Client: The target is the sulfur carrier protein ThiS from Verrucomicrobiota, and the binder is an antibody Fv.
Target sequence: MKIVANSKELNVEEQTTISELISSLGKNPMRCVVELNGEAMPYSKFANINLKEGDILEIMQIVAGG
Starting heavy and light variable domains: VH: QVQLLESGGKLVKPGGSLRLSCAASGFTFDFSDMIWIRQAPGKGLEWISYISSDGDNKIYADSLMGRFTISRDNAKNSLYLQMNSLRTEDTAVYYCARQDLIRISPYLVTPVIEHWGQGTLVTVSS VL: DIVMTQSPLSLPVTPGEPASISCRSSQSLLNSDGFNALEWYLQKPGQSPQLLIYLASNRLSGVPDRFSGSGSGTDFTLKISRVEAEDAGVYYCMQGLQDPRTFGGGTKVEIK

Computed backbone of the complex, before any changes:
């Protein structure tokens, strides 16, 4: 299925979670801030929210060290 | 508007225990990482503990040596600090603070400490 | 732990005059993203601390432009171009590079 992360189209498997997407991008989910379709997502939900076709994510990293 | 209100500070004897509370309002508490910072009378600021928004990641200043425990109850919008084996050098005003995130680029945010409570005084004395 | 050293400890200033506060860290605060993880806070008498500057040189929204931060690596400076009475208080630098975060010892700015 297709999603958009940081303005880039990605193909992900069905039932992919926000946490799994972030990890597949080589990032640590604990060090990320996410908006899903314009809505802020708390870290506690990253493992429990499955992505859907056409989802739009903004994924931001907390600066190194911080 | 963001509000943080600490409570529970009082006079305790050395070796005693005390639990501080911080009541949060005006924001979504379970989205926010939280911090305790203390200030001994006439002295500087000391960052002492951090807890992640879900409560699963906790960090302590080395000087605490396991005597303090940070916790949160997201259903009650409350942050706690359990202080055990208190010493005279733990005498301080204890501040509750929210970690804020500032966006610095499309891909990066930086944490800062923008919102602080008024503090609660803990006095450890014989 | 990263040690933060401030100077001077006390800074009496005539209103309208400039003030300069130094902060040094025991190791470089430059992170791998190219930012210096240094913040400046002001604690006015009887108040909680308030953030002024983040990432060494960025003013928080609402902070007057008479405040400026500079420096890199281990040496940092906060300048106030013309001190006003409301600027009195204790200024702290803080490193945000490593946990535990650590503050400098403070600089007390007094209005003469």
């Amino acid at each position: 299925m297709k999603i958009v992360a940081n303005s880039k189209e990605l193909n992900v498997e069905e039932q992919t979670t926000i946490s799994e997407l972030i990890s597949s991008l080589g990032k640590n989910p604990m060090r990320c801030v996410v908006e899903l379709n314009g809505e802020a997502m708390p870290y506690s939900k990253f493992a429990n929210i499955n992505l859907k076709e056409g989802d739009i994510l903004e994924i931001m990293q907390i600066v190194a060290g911080g | 508007q963001v509000q943080l209100l600490e409570s529970g500070g009082k006079l305790v004897k050395p070796g005693g225990s005390l639990r501080l509370s911080c009541a949060a309002s005006g924001f979504t508490f379970d989205f926010s990482d939280m911090i305790w910072i203390r200030q001994a009378p006439g002295k500087g600021l000391e960052w002492i503990s951090y807890i992640s928004s879900d409560g699963d990641n906790k960090i302590y200043a080395d000087s605490l040596m396991g005597r303090f425990t940070i916790s949160r109850d997201n259903a009650k919008n409350s942050l706690y600090l359990q202080m055990n084996s208190l010493r005279t050098e733990d005498t301080a005003v204890y501040y509750c603070a929210r970690q804020d995130l500032i966006r610095i680029s499309p891909y990066l945010v930086t944490p800062v400490i923008e919102h602080w409570g008024q503090g609660t005084l803990v006095t450890v004395s014989s | 732990d990263i040690v933060m050293t401030q100077s001077p400890l006390s800074l009496p200033v005539t209103p309208g005059e400039p003030a300069s506060i130094s902060c040094r860290s025991s190791q470089s605060l430059l992170n791998s993203d190219g930012f210096n993880a240094l913040e400046w806070y002001l604690q006015k008498p009887g108040q909680s601390p308030q953030l002024l500057i983040y990432l060494a040189s960025n003013r928080l929204s609402g902070v007057p432009d008479r405040f400026s931060g500079s420096g890199s690596g281990t040496d940092f400076t906060l300048k106030i171009s013309r001190v006003e009475a409301e600027d009195a208080g204790v200024y702290y630098c803080m490193q945000g590079l490593q946990d535990p975060r650590t503050f400098g010892g403070g600089t007390k700015v007094e209005i003469k």
The structures and binding effects discussed here, plausible as they may be, are computed predictions and not measurements. Numbering runs sequentially along each chain.

The first mutant carries three replacements in the heavy-chain CDR-H3 loop: phenylalanine in place of Arg103, phenylalanine in place of Tyr107 and glycine in place of Thr110. In the template, Arg103 forms a salt bridge with target Glu58 and lies against Met60. Tyr107 packs on target Asn6, and its backbone hydrogen-bonds with that of Gln61. Thr110 packs on Val63. Should this be considered a gain-of-binding variant?

Consultant: No, it is predicted to lose binding, and by a large margin, so the template is unchanged. The mutant has no reliable modelled placement, so its new contacts can't be read. One likely contributor is the loss of arginine's positive charge opposite Glu58, but the three replacements are not separated.

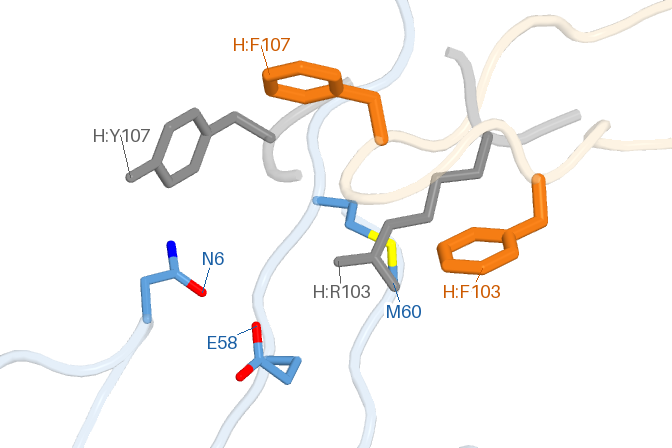
Phenylalanine in place of heavy-chain Arg103 and Tyr107, laid onto the earlier design's pose, with old side chains gray, new ones orange and target Asn6, Glu58 and Met60 blue. Dashes in these pictures mark polar contacts in a single prediction; only those that persist from model to model count as bonds in the text.

Client: Next, again in CDR-H3: lysine in place of Arg103, tryptophan in place of Tyr107 and isoleucine in place of Leu108. Leu108 packs on target Gln61 and Val63; the other two make the contacts just described. Would this mutant be preferred over the template for engaging ThiS?

Consultant: No, the template is predicted to bind better. Lysine keeps the positive charge but loses the salt bridge and only grazes Met60. Tryptophan holds Asn6 and the backbone pairing with Gln61, while isoleucine keeps Val63 but not Gln61. In the light chain, Asn31 and Asp33 lose their hydrogen bonds to the backbone of Ala64. The missing salt bridge probably contributes, though nothing isolates it.

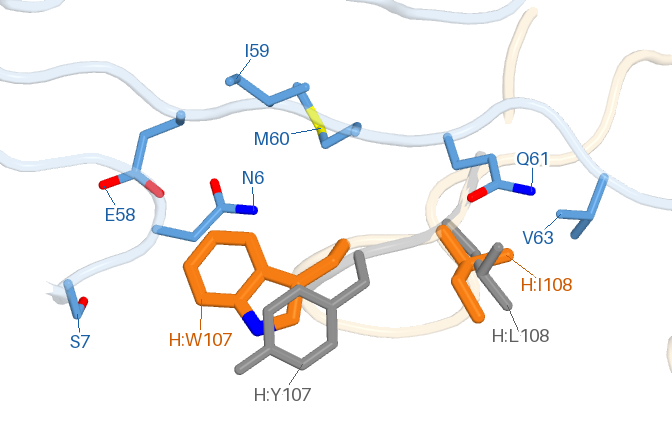
Tryptophan in place of heavy-chain Tyr107 and isoleucine in place of Leu108, near target Asn6, Gln61 and Val63.

Client: Now a single replacement: tyrosine in place of heavy-chain Leu101, a CDR-H3 residue that only brushes target Val33. What is the expected affinity change?

Consultant: None to speak of, according to the predictions, and the template stays. Tyrosine does pack on Val33 and Ile62, and heavy-chain Val109 also reaches Val33. The contacts don't explain why this extra surface brings no predicted benefit.

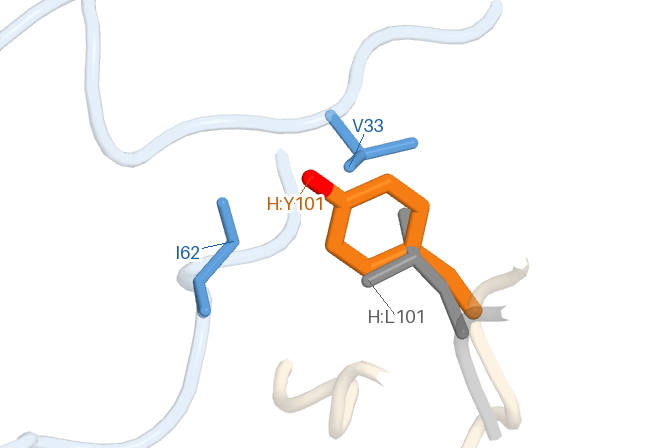
Tyrosine in place of heavy-chain Leu101, near target Val33 and Ile62.

Client: Thinking about three together: tryptophan in place of heavy-chain Asp30 in CDR-H1, leucine in place of heavy-chain Tyr107, and aspartate in place of light-chain Leu97 in CDR-L3. Asp30 grazes target Pro42, Tyr107 still holds Asn6 and pairs with Gln61, and Leu97 skims Ala64, Gly65 and Gly66. Worth it?

Consultant: Probably not; binding is predicted to fall, and the template stands. Tryptophan finds no lasting contact, leucine keeps both of tyrosine's interactions, and aspartate touches only Gly65, lightly. Heavy-chain Asp54 also comes away from Tyr43. Putting a charge beside nonpolar Ala64 may cost something, but the blame can't be assigned.

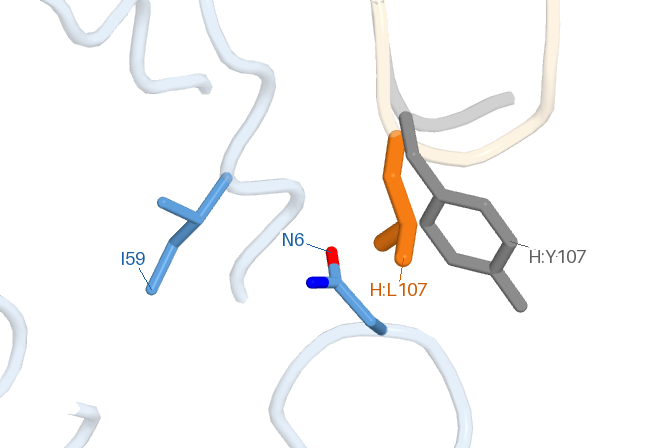
Leucine in place of heavy-chain Tyr107, near target Asn6 and Ile59.

Client: Another single replacement: proline in place of light-chain Arg101, at the CDR-L3 position that just reaches target Gly66. Is it a gain-of-binding variant?

Consultant: No, binding is predicted to be neutral, and the template is kept. Proline makes no lasting contact with the target. Arginine's touch was slight to begin with, so there was probably little to lose. Contacts shift elsewhere, including a new hydrogen bond from heavy-chain Asp54 to Ser44 and the loss of Phe31's packing on Pro42.

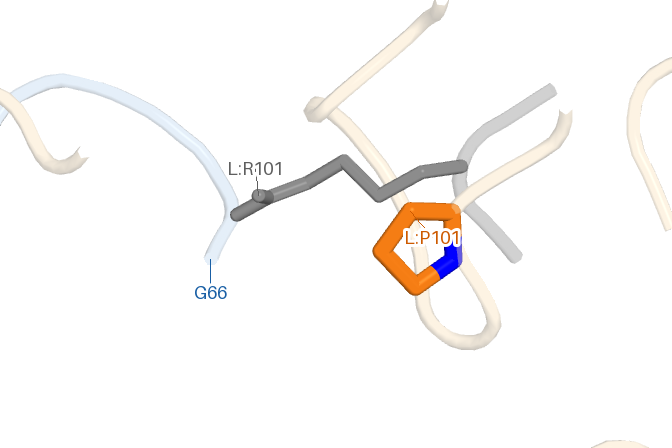
Proline in place of light-chain Arg101, near target Gly66.

Client: Three heavy-chain replacements: glutamate in place of Asp30 and leucine in place of Phe31, both in CDR-H1, with glutamate in place of Leu108 in CDR-H3. Asp30 grazes target Pro42, Phe31 packs on Ala40 and Pro42, and Leu108 covers Gln61 and Val63. Would this mutant be preferred over the template?

Consultant: Yes, it is predicted to bind better, and it becomes the new template. Yet the replaced residues touch less: Glu30 has no steady contact, Leu31 only skims Ala40, and Glu108 keeps Val63 but leaves Gln61. Elsewhere, heavy-chain Tyr107 gains a hydrogen bond to Ser7 and Pro111 packs on Ala64. These contacts don't settle the cause, and no single replacement can take the credit.

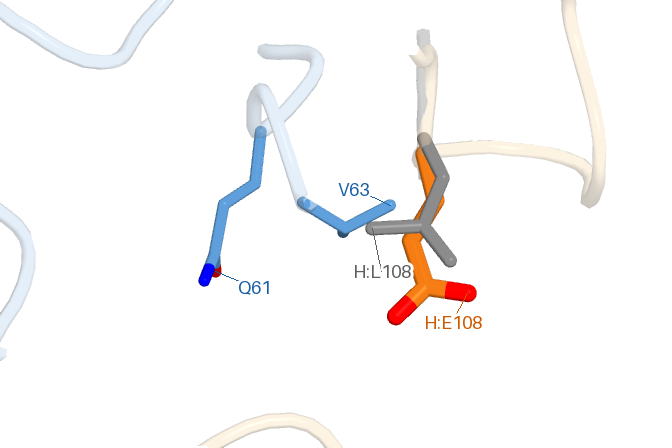
Glutamate in place of heavy-chain Leu108, near target Gln61 and Val63.

Client: On that template: phenylalanine in place of heavy-chain Tyr107, glutamate in place of heavy-chain Val109, also in CDR-H3, and leucine in place of light-chain Arg101. Tyr107 has its Asn6, Ser7 and Gln61 interactions. Val109 packs on target Met60 and Ile62, and its backbone pairs with Gln61 and Val63. Arg101 skims Gly65 and Gly66. What affinity change is expected?

Consultant: A large decrease is predicted, so the template remains. The mutant again lacks a dependable modelled pose, which leaves its contacts unknown. Glutamate's charge is probably a poor match for the nonpolar side chains of Met60 and Ile62, though the replacements came together.

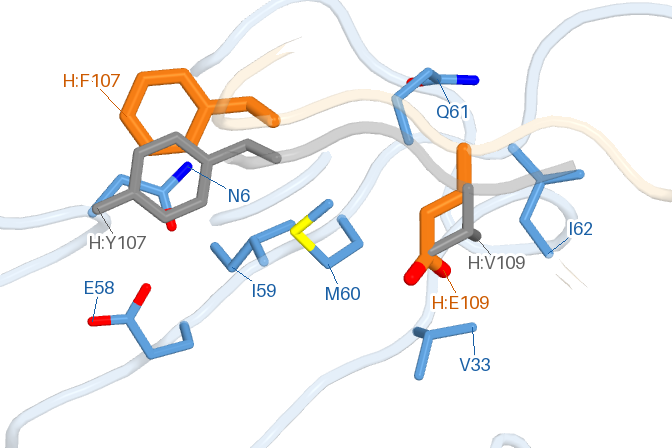
Glutamate in place of heavy-chain Val109 and phenylalanine in place of Tyr107, near target Asn6, Met60, Gln61 and Ile62.

Client: Thinking about leucine in place of heavy-chain Glu108, valine in place of heavy-chain Thr110, and leucine in place of light-chain Ala37 in CDR-L1. Glu108 packs on target Val63, Thr110 grazes Val63 and Ala64, and Ala37 brushes Ala64. Worth it?

Consultant: Probably not; a fall in binding is predicted, and the template holds. All three new side chains touch more: Leu108 covers Gln61 and Val63, Val110 packs on Val63, and Leu37 on Ala64. Meanwhile, heavy-chain Tyr107 loses its hydrogen bond to Ser7, Ile104 leaves Val63 and Pro111 leaves Ala64. Those losses may outweigh the added nonpolar contact.

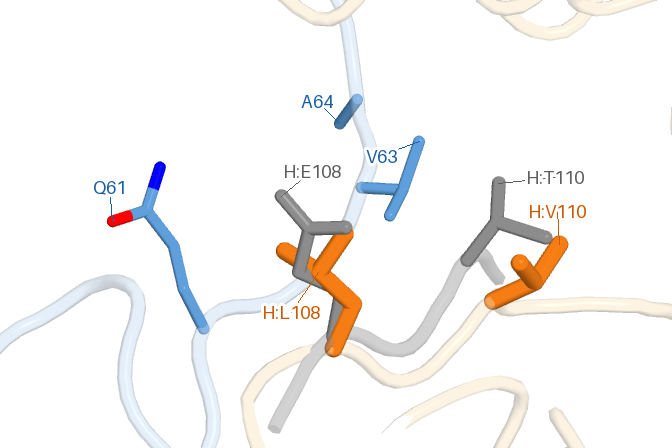
Leucine in place of heavy-chain Glu108 and valine in place of Thr110, near target Gln61, Val63 and Ala64.

Client: Next: asparagine in place of heavy-chain Asp54 in CDR-H2, aspartate in place of heavy-chain Glu108, and asparagine in place of light-chain Gly96 in CDR-L3. Asp54 packs on target Ser44 and hydrogen-bonds to it, Glu108 packs on Val63, and Gly96 pairs backbone to backbone with Gly65. Does this gain binding?

Consultant: No, it is predicted to lose binding heavily, and the template stays. Asn54 has no steady contact, while Asp108 keeps Val63 and Asn96 keeps the Gly65 pairing. Heavy-chain Tyr107 also loses its bond to Ser7. Swapping charged aspartate for neutral asparagine may weaken the hold on Ser44, but the effect isn't isolated.

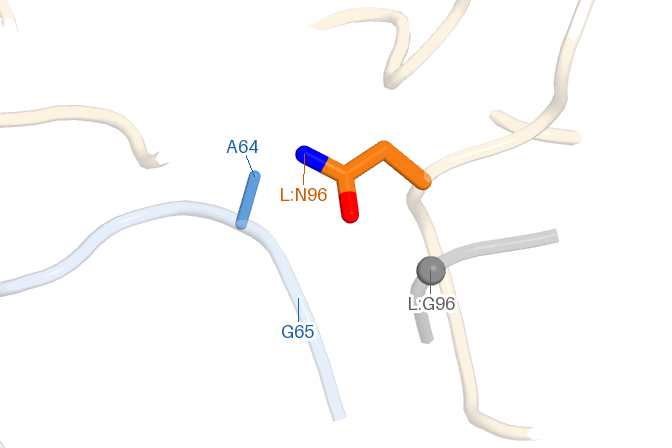
Asparagine in place of light-chain Gly96, near target Ala64 and Gly65.

Client: One replacement alone: leucine in place of heavy-chain Pro111, a CDR-H3 residue packed on target Ile62 and Ala64. Would it be preferred over the template?

Consultant: Yes, it is predicted to bind better, and it becomes the template. Leucine packs on Ile62 and Gly65, and its backbone pairs with that of Ala64. As the only change, it earns the predicted gain, probably because a flexible, nonpolar side chain suits this patch.

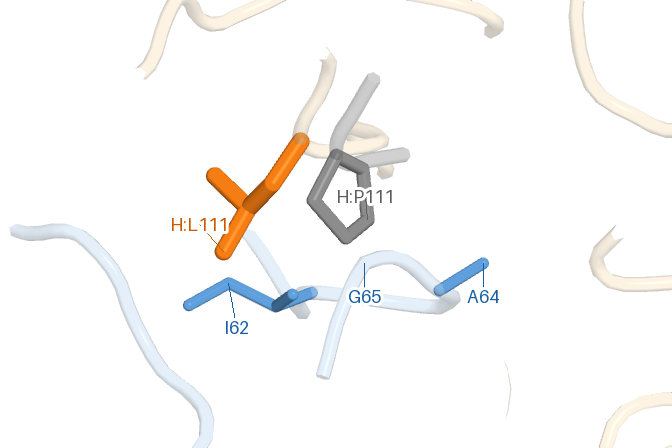
Leucine in place of heavy-chain Pro111, near target Ile62, Ala64 and Gly65.

Client: Now glycine in place of heavy-chain Asp33 in CDR-H1, with tyrosine in place of Phe35 and leucine in place of Ala37, both in light-chain CDR-L1. Asp33 has no steady target contact, Phe35 packs on target Val63, and Ala37 grazes Ala64. What is the expected affinity change?

Consultant: An increase is predicted, and this mutant becomes the template. Tyr35 stays on Val63 and Leu37 now packs on Ala64. Heavy-chain Leu31 settles on Ala40 and Pro42, although Asp54 loses its hydrogen bond to Ser44. Leucine's larger nonpolar side chain may help, but the same replacement sat in an earlier losing mutant, so it can't be credited alone.

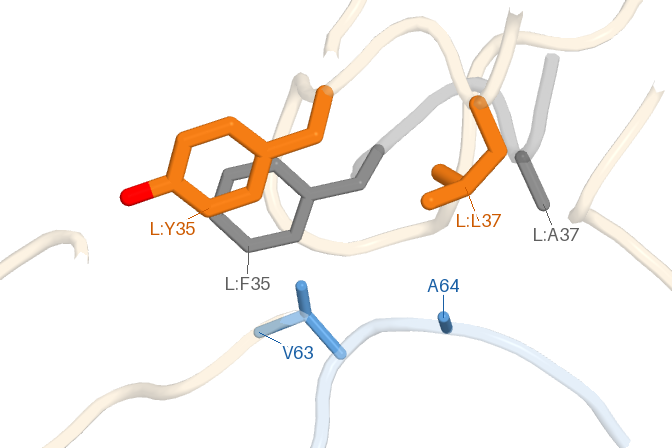
Tyrosine in place of light-chain Phe35 and leucine in place of Ala37, near target Val63 and Ala64.

Client: Thinking about tyrosine in place of heavy-chain Leu111, plus valine in place of both Gly96 and Arg101 in light-chain CDR-L3. Leu111 packs on target Ile62 and Ala64, Gly96 pairs with the backbone of Gly65, and Arg101 skims Ala64 and Gly65. Worth it?

Consultant: Probably not; binding is predicted to drop, and the template is retained. Tyr111 keeps Ala64 but leaves Ile62. Val96 adds packing on Ala64 while preserving the backbone pairing, and Val101 has no steady contact. Heavy-chain Arg103 also loses its salt bridge with Glu58, a plausible part of the cost.

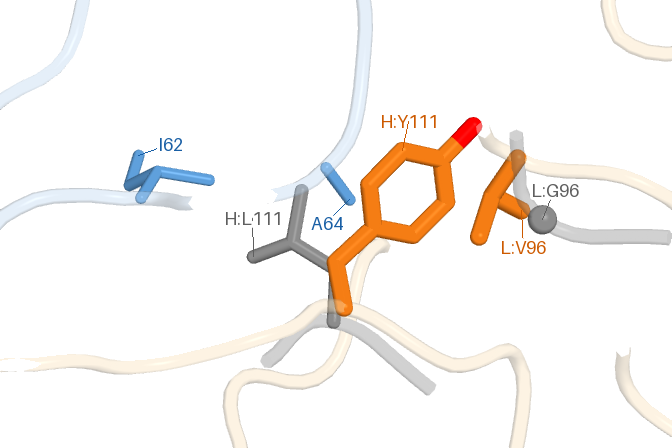
Valine in place of light-chain Gly96 and tyrosine in place of heavy-chain Leu111, near target Ile62 and Ala64.

Client: Next: isoleucine in place of heavy-chain Val112 in CDR-H3, methionine in place of light-chain Leu37, and tyrosine in place of light-chain Arg101. Val112 has no steady contact, Leu37 packs on target Ala64, and Arg101 skims Ala64 and Gly65. Is this a gain-of-binding variant?

Consultant: No, it is predicted to lose binding, and the template stays. Met37 still packs on Ala64, while Ile112 and Tyr101 have no steady contact. Heavy-chain Leu111 comes off Ala64, which may matter, but the contacts explain little here.

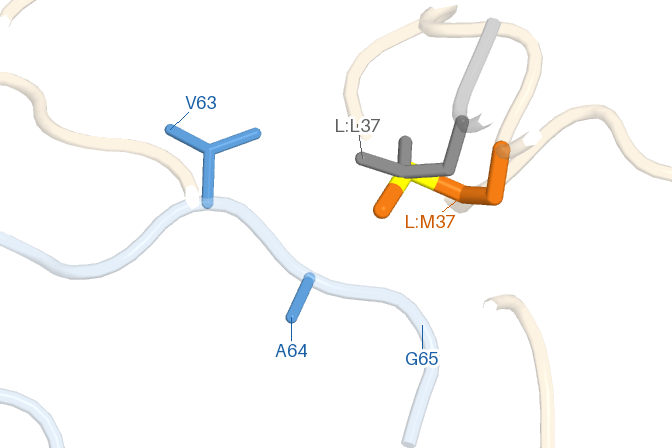
Methionine in place of light-chain Leu37, near target Val63, Ala64 and Gly65.

Client: Now valine in place of heavy-chain Leu31, phenylalanine in place of heavy-chain Leu111, and methionine in place of light-chain Tyr35. Leu31 packs on target Ala40 and Pro42, Leu111 on Ile62 and Ala64, and Tyr35 on Val63. Would this mutant be preferred?

Consultant: No, the template is predicted to bind far better. Val31 merely brushes Ala40, Phe111 keeps Ile62 but not Ala64, and Met35 has no steady contact. The combined loss of nonpolar contact is a likely reason, with the shares unknown.

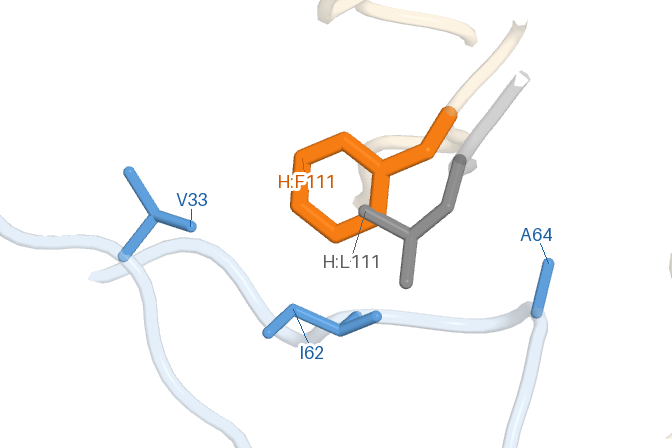
Phenylalanine in place of heavy-chain Leu111, near target Val33, Ile62 and Ala64.

Client: Two in CDR-H3, glutamate in place of Gln99 and valine in place of Leu101, with serine in place of light-chain Gly96. Gln99 has no steady contact, Leu101 packs on target Val33, and Gly96 pairs with the backbone of Gly65. What affinity change is expected?

Consultant: An increase is predicted, and this mutant becomes the template. Val101 stays on Val33, Ser96 keeps the backbone pairing, and Glu99 still has no steady contact. Light-chain Leu37 additionally packs on Val63. So small a change in contacts doesn't explain the gain or show which replacement matters.

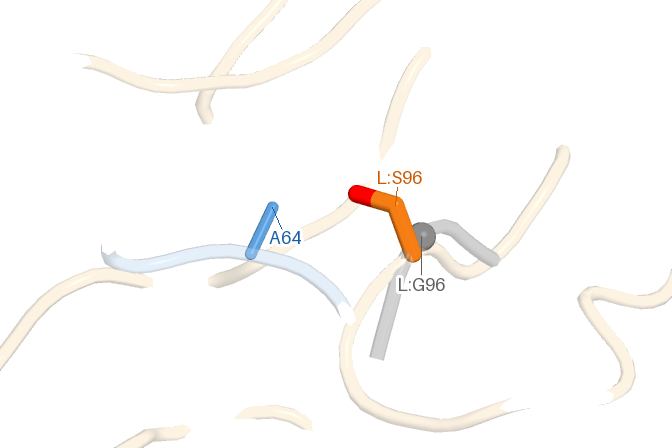
Serine in place of light-chain Gly96, near target Ala64.

Client: Thinking about isoleucine in place of heavy-chain Leu31, phenylalanine in place of light-chain Leu37, and asparagine in place of light-chain Asp99 in CDR-L3. Leu31 packs on target Ala40, Met41 and Pro42, Leu37 on Val63 and Ala64, and Asp99 grazes Gly65 and Gly66. Worth it?

Consultant: Probably not; a large fall in binding is predicted, and the template remains. Ile31 keeps only Pro42, Phe37 holds both its partners, and Asn99 just brushes Gly66. Heavy-chain Asp54 leaves Tyr43 and Asn57 leaves Met30. The shrinking heavy-chain contact is a plausible cause.

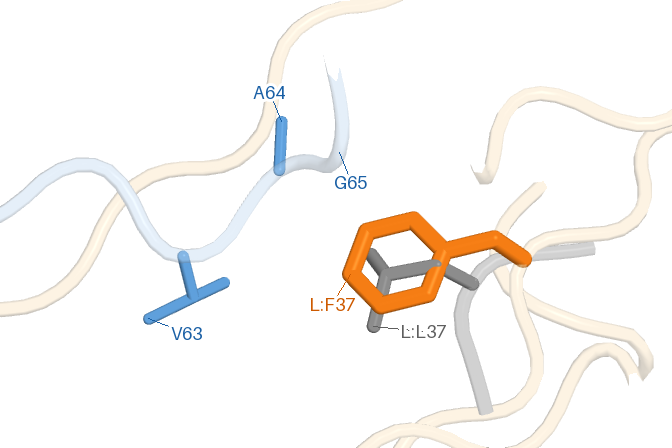
Phenylalanine in place of light-chain Leu37, near target Val63, Ala64 and Gly65.

Client: Three heavy-chain replacements: phenylalanine in place of Leu31, glutamate in place of Asp54 and histidine in place of Leu111. Leu31 packs on target Ala40, Met41 and Pro42, Asp54 on Tyr43 and Ser44, and Leu111 on Ile62 and Ala64. Does this gain binding?

Consultant: No, it is predicted to lose binding by a wide margin, and the template stays. Phe31 gives up Met41. Glu54 hydrogen-bonds to Ser44 but leaves Tyr43, and His111 keeps Ile62 but not Ala64. Histidine's greater polarity may suit that nonpolar patch poorly, though the effects are not separated.

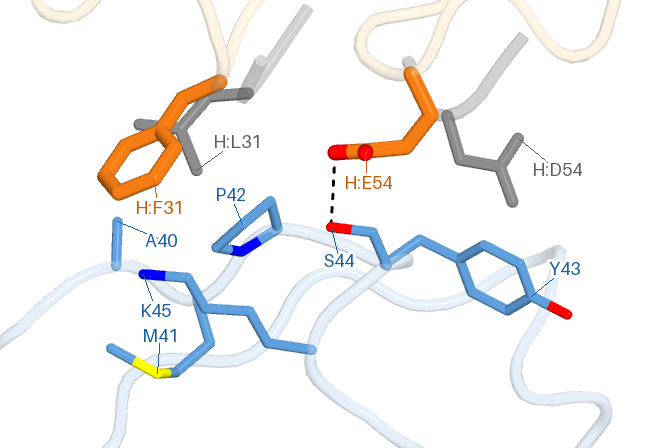
Phenylalanine in place of heavy-chain Leu31 and glutamate in place of Asp54, near target Ala40, Pro42, Tyr43 and Ser44.

Client: Which design is the overall best, and what does this target want from a binder?

Consultant: The best is the mutant with Glu99 and Val101 in the heavy chain and Ser96 in the light chain, built on the earlier gains. It is predicted to bind far better than the starting design.
Final heavy and light variable domains: VH: QVQLLESGGKLVKPGGSLRLSCAASGFTFELSGMIWIRQAPGKGLEWISYISSDGDNKIYADSLMGRFTISRDNAKNSLYLQMNSLRTEDTAVYYCAREDVIRISPYEVTLVIEHWGQGTLVTVSS VL: DIVMTQSPLSLPVTPGEPASISCRSSQSLLNSDGYNLLEWYLQKPGQSPQLLIYLASNRLSGVPDRFSGSGSGTDFTLKISRVEAEDAGVYYCMQSLQDPRTFGGGTKVEIK

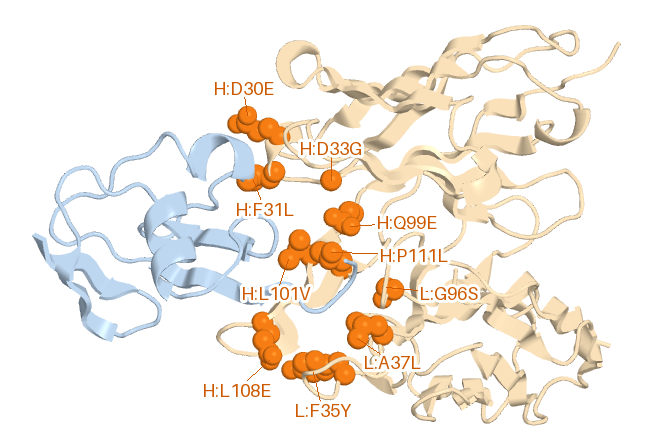
The whole final complex, with the target pale blue, the binder pale orange and the side chains that differ from the start shown as orange spheres.

The predictions favor a CDR-H3 that lines up with target residues 58 to 64. Position 103 appears to want arginine, for Glu58; even lysine sits in a losing mutant. Tyrosine at 107 and valine at 109 are best kept, since every mutant that changes them loses. At 111, leucine is the clearest lesson: it gains alone, while mutants with tyrosine, phenylalanine or histidine there all lose. Glutamate at 108 accompanies a gain, for reasons the contacts leave open.

In the other heavy-chain loops, leucine at 31 suits Ala40, Met41 and Pro42, and aspartate at 54 suits Tyr43 and Ser44. Mutants that alter either in the improved templates do much worse, always in company with other changes.

On the light chain, a nonpolar leucine at 37 and tyrosine at 35 fit Val63 and Ala64, and a small residue at 96 keeps the backbone pairing with Gly65. Position 101 tolerates proline in the starting design, so its arginine seems to matter little there.

What to avoid is a charge facing Met60 and Ile62, the loss of the Glu58 salt bridge, and the assumption that more contact means tighter predicted binding.